Designing a minibinder for a Lentzea pyridoxamine 5'-phosphate oxidase family protein

The starting design is a 67-residue, three-helix minibinder that lays its second helix across the strands of its target, a pyridoxamine 5'-phosphate oxidase family protein from Lentzea. All structures and binding effects here come from computation, not measurement.

Target sequence: MPLTREECLGLLRSVRVGRIIFTQHALPAVRPVPYRVDDGALIVRLPDDVPVYAAHDTVVAFEADDVSQDVACSWTVTVVGHAVEHPDPDQPGRWLLIPVEMVSGRRILEPCTYSE

Starting design: SEDEEIDRAFDEVLEEAKKDPRLRRYIELAAIIVRIGFESDPDDPERRKNFEIHRRFYARFQREVAQ

The predicted pose of the binder on its target:
């Protein structure tokens, strides 16, 4: 069942770890990353061993899900955007800002419950 | 050679993709982001090279795994 943009953003706020998808040597690379949602963007912490891809725009994908709980309420959300280095992080580490330029999501099983 | 090393890296990823539906999904996402990145600045030689190499990988993926 496809979700709206606002539903996707709401679900993204409910978990704290997702996966960034990018390329290294033209092949797909995937890394789990902690993140938060901030005003239509994702703020993602890169692992220390992943090179920051430039101060310039880098297109990445990001995905989060919750499949560890009740399968009937499981969901997946995918984001694509032009990531930039986070200009003024308040926390230690390397951070990317990923504007939510494209987002899609769905629940794995529908409906989640009979009583809405 | 460099081409042979690239082909061996392709082989490894493609063999894993045959067994792992999540990796197949990530390959599809990578194709999207590489195309968007190239289209954003098609005159950048690094983005062009990345796009050209990834295109060869994706053609093999479609032929050997997704078919």
């Amino acid at each position: 069942m496809p979700l709206t943009r606002e539903e996707c953003l709401g679900l993204l706020r409910s978990v704290r770890v997702g996966r960034i998808i990018f390329t290294q040597h033209a092949l797909p690379a995937v890394r789990p990353v902690p993140y938060r949602v901030d005003d239509g963007a994702l703020i993602v912490r890169l692992p220390d061993d992943v090179p920051v891809y430039a101060a310039h725009d880098t297109v990445v994908a990001f995905e989060a899900d919750d499949v560890s709980q009740d399968v009937a309420c499981s969901w997946t959300v995918t984001v694509v955007g032009h990531a930039v280095e986070h200009p003024d992080p308040d926390q230690p580490g390397r951070w990317l800002l990923i504007p939510v330029e494209m987002v899609s999501g769905r629940r794995i099983l529908e409906p989640c419950t009979y009583s809405e | 050679s460099e081409d042979e090393e690239i082909d061996r890296a392709f082989d490894e990823v493609l063999e894993e993709a045959k067994k792992d539906p999540r990796l197949r999904r990530y390959i599809e996402l990578a194709a999207i982001i590489v195309r968007i990145g190239f289209e954003s600045d098609p005159d950048d030689p690094e983005r062009r090279k990345n796009f050209e190499i990834h295109r060869r990988f994706y053609a093999r993926f479609q032929r050997e795994v997704a078919q």

On helix 2, binder Tyr26, Leu29, Ile33 and Ile36 cover a largely nonpolar surface that includes target Ile21, Val30, Val59, Val60 and Ala61. At its edges, binder Arg25 forms a salt bridge with target Glu63, and binder Ser40 reaches target His82. Helices 1 and 3 meet the target segment from Ala26 to Pro28. Each mutant is compared with its parent, the best design so far, and all substitutions are in the binder.

1. Ser40→Glu lengthens a helix 2 residue that hydrogen-bonds to target His82. Predicted binding is unchanged, and the parent stays. Glutamate keeps the bond and also lies against the histidine, while binder Arg47 loses its bond to the backbone of target Asp57, so the effects may cancel.

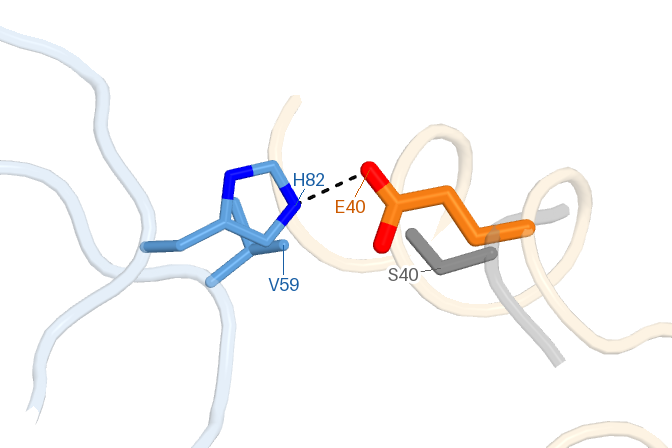
Ser40→Glu near target Val59 and His82, with the old side chain gray, the new one orange and target residues blue. Each close-up shows one of several predicted models, with close polar atoms joined by dashes; a bond that most other predictions lack is treated as absent in the text.

2. Val13→Leu, Ile33→Phe, Asn50→Thr and Phe57→Asp span all three helices. Binder Val13 and Phe57 touch target Leu27, Ile33 sits on target Phe22 and Val59 to Ala61, and Asn50 hydrogen-bonds to target Thr23 and Ala26. The mutant ranks far lower and is dropped. It cannot be placed reliably on the target, so no contacts are available to explain why.

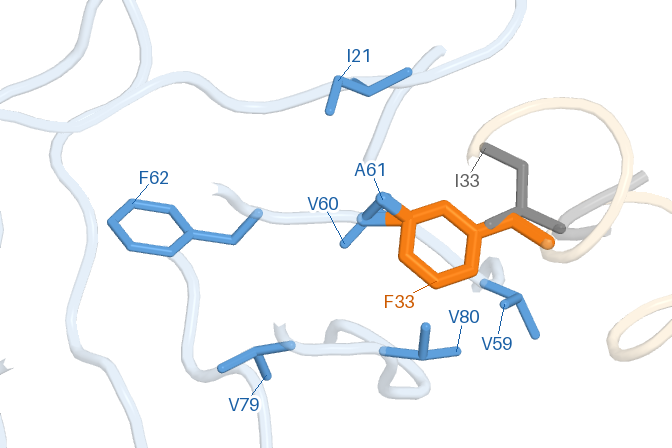
Ile33→Phe among target Ile21, Val59, Val60 and Ala61.

3. Val34→Leu, Gly37→Lys and Ser40→Glu on helix 2 come with Arg55→Gln on helix 3. The valine touches target Thr23, the glycine grazes target Val59, the serine bonds to target His82, and the arginine has no lasting partner. Predicted binding is improved, and all four enter the new parent. Leu34 extends to target Ala26, Lys37 rests on target Val59, Glu40 rests on target His82, and Gln55 stays free. Longer side chains plausibly fill gaps along helix 2, though none can be credited alone.

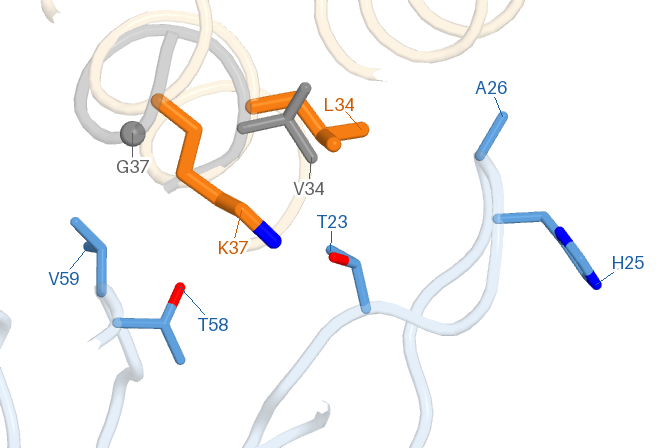
Val34→Leu and Gly37→Lys beside target Thr23, Ala26 and Val59.

4. Arg22→Glu, Arg24→Leu, Tyr26→Lys and Ile33→Val all lie on helix 2. Arg22 pairs with target Asp65, Arg24 is off the interface, Tyr26 bonds to target Arg19 and Glu63 while covering nearby nonpolar residues, and Ile33 sits on the strands. The predicted loss is large. Val33 keeps the same partners, but Glu22 faces target Glu63 and Asp65, and Lys26 approaches target Arg19. Repulsion between like charges is a likely cause.

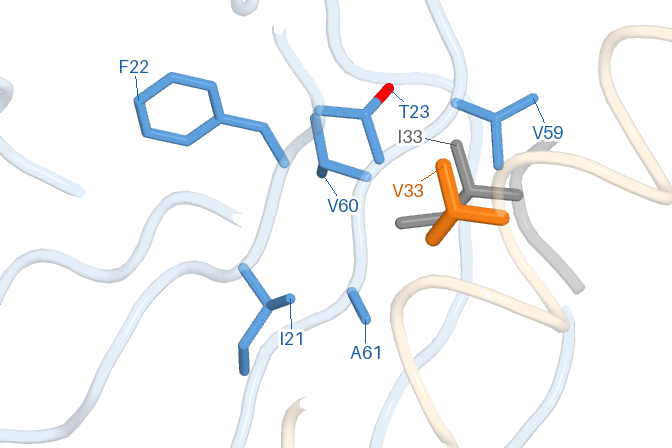
Ile33→Val with target Thr23, Val59, Val60 and Ala61.

5. Arg22→Leu and Phe57→Arg replace the salt-bridge partner of target Asp65 and the helix 3 ring on target Leu27. Together they are expected to hurt badly. Leu22 makes no lasting contact, and Arg57 bonds to the backbone of target His25. That bond may not repay the lost ion pair and the cost of a charge in nonpolar surroundings.

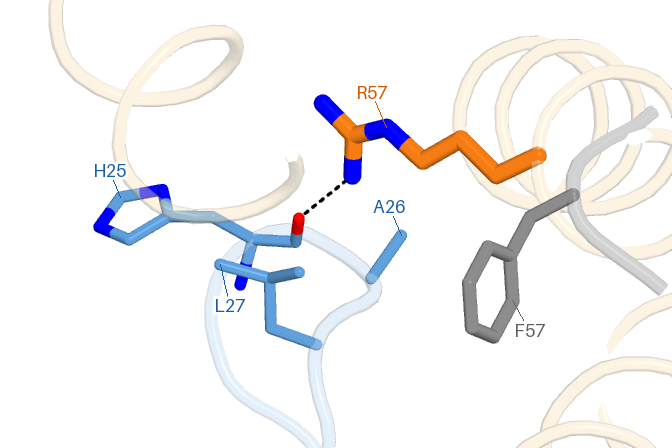
Phe57→Arg beside target His25, Ala26 and Leu27.

6. Leu29→Phe and Ala30→Val alter helix 2 where it meets target Ile21, Ala61, Thr78 and Pro28, while Ile53→Leu and Phe57→Val alter helix 3 at target Ala26 and Leu27. Predicted binding is greatly reduced. Most partners remain and Val30 adds target Thr23, but Val57 no longer reaches the target. These contacts do little to explain so large a loss.

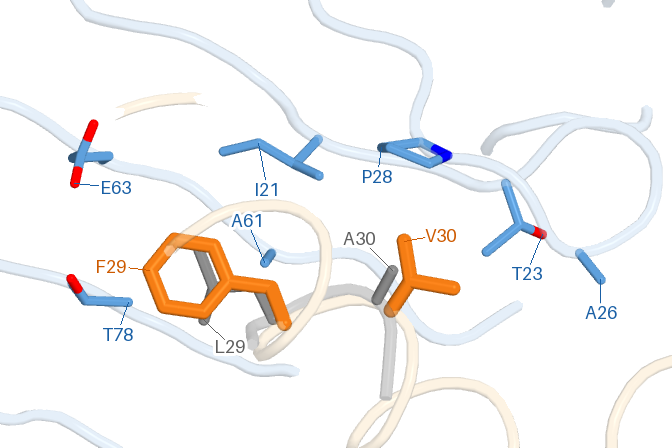
Leu29→Phe and Ala30→Val with target Ile21, Thr23, Pro28, Ala61 and Thr78.

7. Tyr26→His, Leu34→Lys, Ile53→Arg and His54→Tyr change the residue bridging target Arg19 and Glu63, along with three neighbors of target Ala26. This mutant ranks much lower. His26 keeps its bond to target Glu63 but not Arg19, and Lys34 retains its partners. Arg53 and Tyr54 only brush target Ala26, and the bond from His54 to its backbone is gone. A looser, more highly charged surface probably suits this loop poorly.

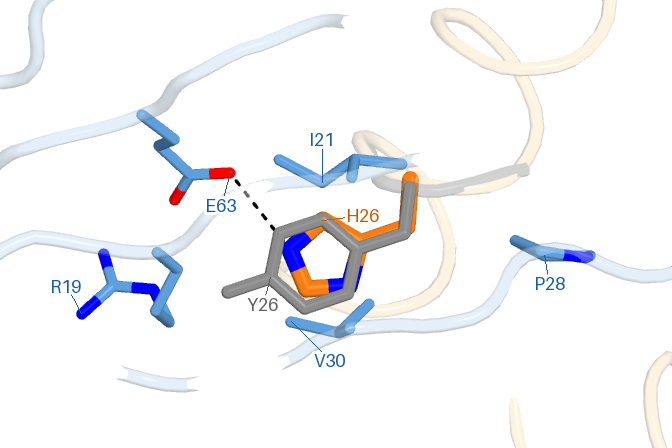
Tyr26→His among target Arg19, Ile21, Val30 and Glu63.

8. Leu23→Phe and Arg25→Gln, early in helix 2, replace a residue without a regular target partner and one paired with target Glu63. The ranking is about level, so neither is kept. Phe23 reaches target Pro28 and Val30, and Gln25 bonds to target Thr78. Added nonpolar contact may offset the missing salt bridge.

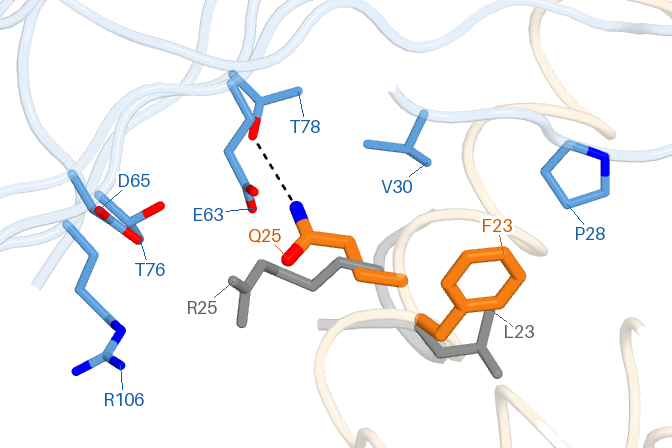
Arg25→Gln and Leu23→Phe with target Pro28, Val30, Glu63 and Thr78.

9. Ile27→Leu changes a helix 2 residue that grazes target Pro28, and Phe57→Tyr adds a hydroxyl to the ring on target Leu27. Predicted binding is unchanged, and the parent stands. The new leucine settles against target Pro28, whereas Tyr57 loses regular contact with the target. Direct contact from position 57 thus appears dispensable, at least in this combination.

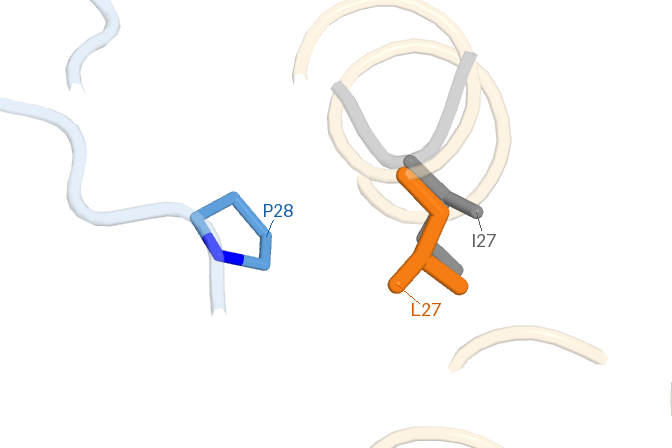
Ile27→Leu next to target Pro28.

10. Pro21→Gln alters a helix 2 residue off the interface, and Ile33→Glu alters one lying on target Thr23 and Val59 to Ala61. The pair is predicted to diminish binding. Gln21 stays clear, while Glu33 remains on the strands and bonds to the backbone of target Ala61. Removing water from a carboxylate on this nonpolar patch probably costs more than the bond returns.

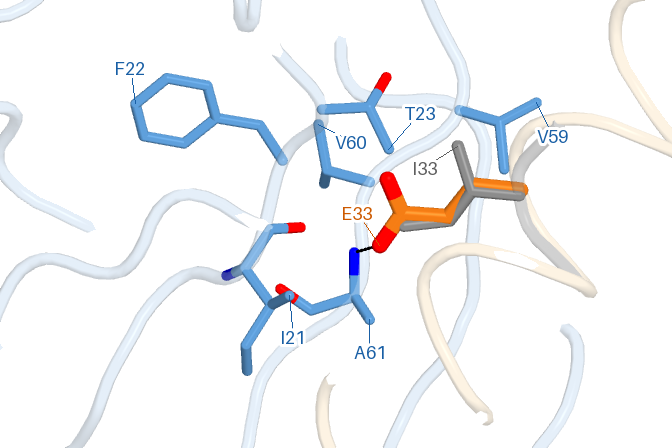
Ile33→Glu among target Thr23, Val59, Val60 and Ala61.

11. Leu34→Ser shrinks the side chain on target Thr23 and Ala26, and Phe57→Leu shrinks the one on target Leu27. A large predicted loss follows. Ser34 falls out of contact, and Leu57 only skims target Ala26 and Leu27. Thinner packing around the loop is a plausible reason.

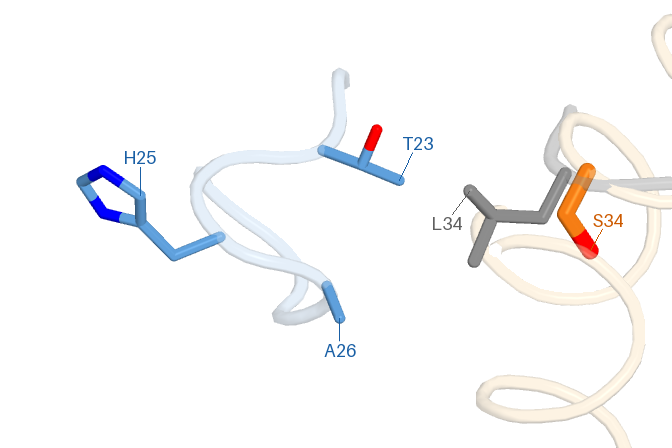
Leu34→Ser beside target Thr23, His25 and Ala26.

12. Ile27→Gly removes a side chain that only lightly touches target Pro28. Predicted binding is sharply reduced. The light touch persists, but binder Tyr26 loses its packing on target Pro28 and its bond to Glu63, and binder Phe57 leaves target Leu27. Glycine favors helices poorly and can leave a cavity, so the damage is probably to the binder's own structure.

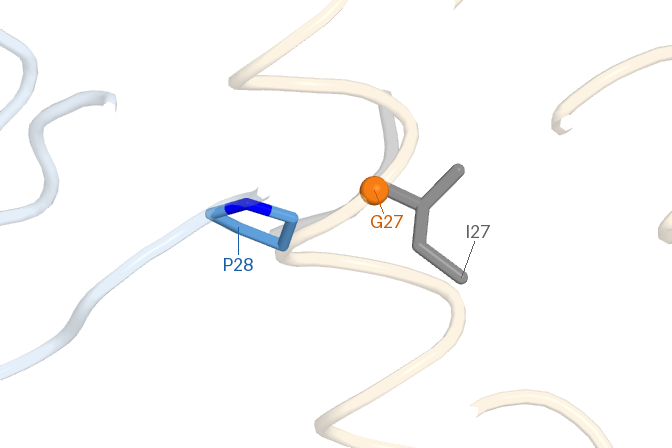
Ile27→Gly next to target Pro28.

13. Arg22→Glu and Tyr26→Lys return as a pair, replacing the partners of target Asp65, Arg19 and Glu63. The mutant ranks far below the parent. Lys26 gains a salt bridge with target Glu63 but lies near target Arg19, and Glu22 again faces acidic residues. These two substitutions suffice for a large loss, which supports the repulsion proposed for mutant 4.

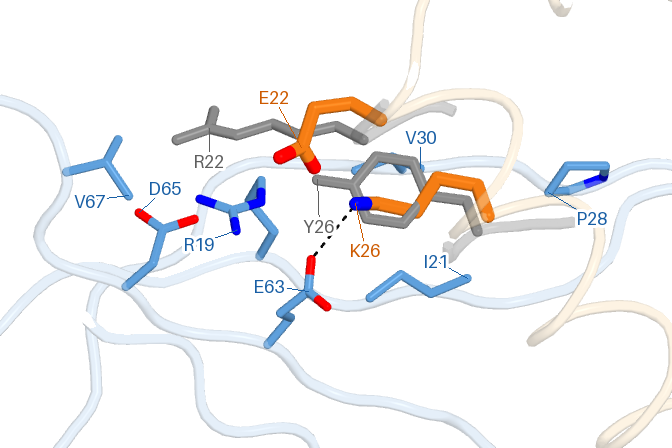
Tyr26→Lys and Arg22→Glu with target Arg19, Glu63 and Asp65.

14. Arg22→Gln neutralizes the partner of target Asp65, and Ala30→His enlarges the residue on target Pro28. The combination is expected to hurt greatly. Gln22 bonds to target Glu63, and His30 contacts target Thr23, Leu27 and Pro28, yet binder Tyr26 and Leu29 both lose contacts. The ring may be too bulky here, prying its neighbors away, and the lost salt bridge may also matter.

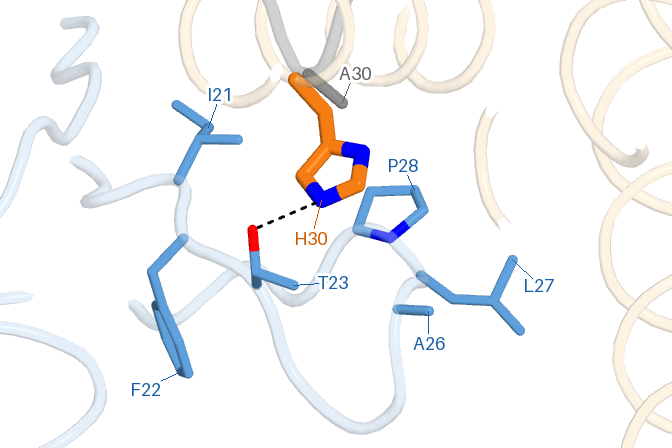
Ala30→His among target Thr23, Leu27 and Pro28.

15. Tyr26→Val removes the ring that covers target Ile21, Pro28 and Val30 and hydrogen-bonds to target Arg19 and Glu63. It is predicted to boost binding, and this mutant becomes the parent. Val26 touches only target Ile21 and Val30, but binder Ala9 and Phe10 gain target Leu27 and Ala26, respectively, and binder Arg25 bonds to target Thr78. A compact nonpolar residue may let the whole binder seat better, outweighing the lost bonds.

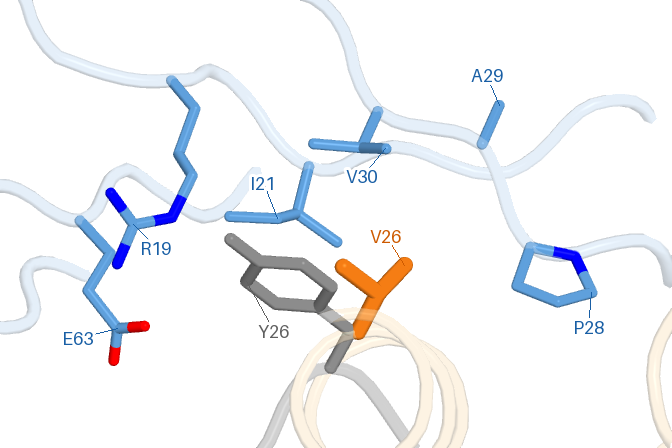
Tyr26→Val with target Arg19, Ile21, Val30 and Glu63.

16. Phe10→Glu replaces the helix 1 ring resting on target Ala26 and Leu27. Predicted binding is reduced. Glu10 finds no stable partner on the target, presumably because a carboxylate prefers water to these nonpolar side chains.

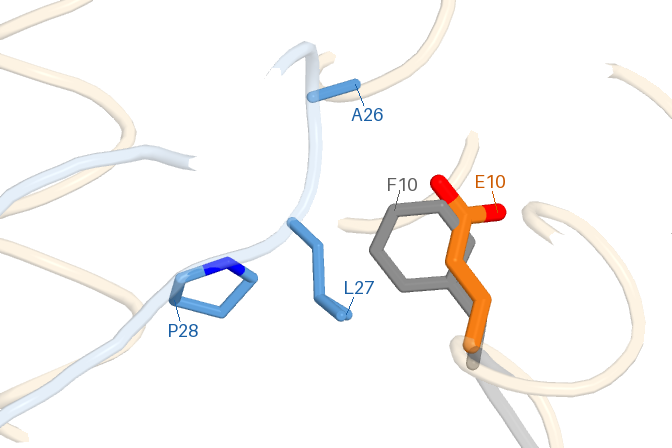
Phe10→Glu near target Ala26, Leu27 and Pro28.

17. Phe10→Leu changes the same ring on target Ala26 and Leu27, and Ala30→Thr changes the residue on target Pro28. The result is a predicted gain, and both are kept. Leu10 holds target Leu27, Thr30 spans target Thr23 and Pro28, and binder Ile6 now reaches target His25 and Leu27. The pair probably fits the loop region more closely, although their contributions cannot be separated.

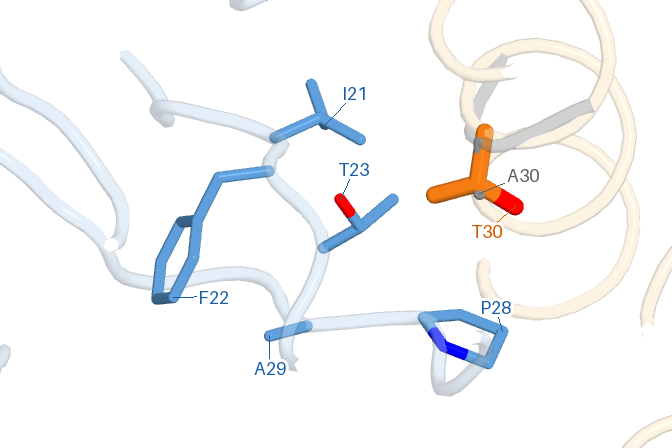
Ala30→Thr beside target Ile21, Thr23 and Pro28.

Mutant 17 is the best design overall, ranking far above the start with a confidently predicted interface. It carries Phe10→Leu, Tyr26→Val, Ala30→Thr, Val34→Leu, Gly37→Lys, Ser40→Glu and Arg55→Gln.

Final design: SEDEEIDRALDEVLEEAKKDPRLRRVIELTAIILRIKFEEDPDDPERRKNFEIHQRFYARFQREVAQ

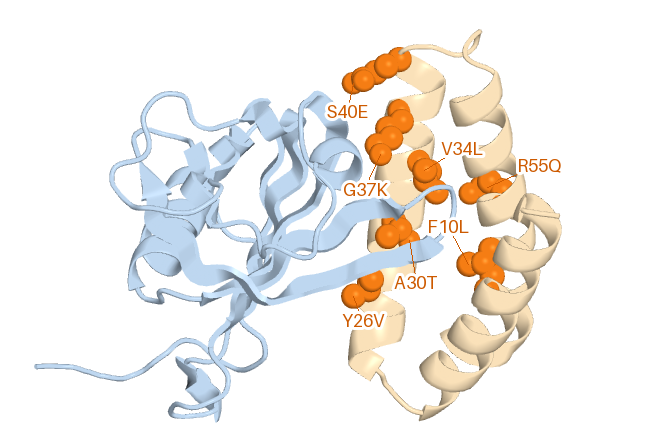
The final complex, with the target pale blue, the binder pale orange and side chains that differ from the start as orange spheres.

The predictions favor a nonpolar stripe along binder helix 2: a compact valine at 26 and aliphatic residues at 29, 33, 34 and 36, covering target Ile21, Thr23, Val30 and Val59 to Ala61. Binder position 30 suits a small residue, with threonine favored alongside Leu10. Polar contacts line the stripe, from binder Arg25 to target Glu63 and Thr78, Lys37 to target Thr23 and Thr58, and Glu40 to target His82. Binder Ile6, Ala9 and Leu10 offer nonpolar packing to target His25 and Leu27, while binder Asn50, Ile53 and His54 enclose target Ala26.

The predictions disfavor glutamate at binder position 10 and glycine at 27. On the evidence of combined substitutions, they also disfavor a charge at 33, like-charge pairings from Glu22 and Lys26, a ring at 30 and a polar residue at 34. Every mutant lacking Arg22 or an aromatic residue at 57 ranks far lower, so both are prudent to keep, although neither is tested alone.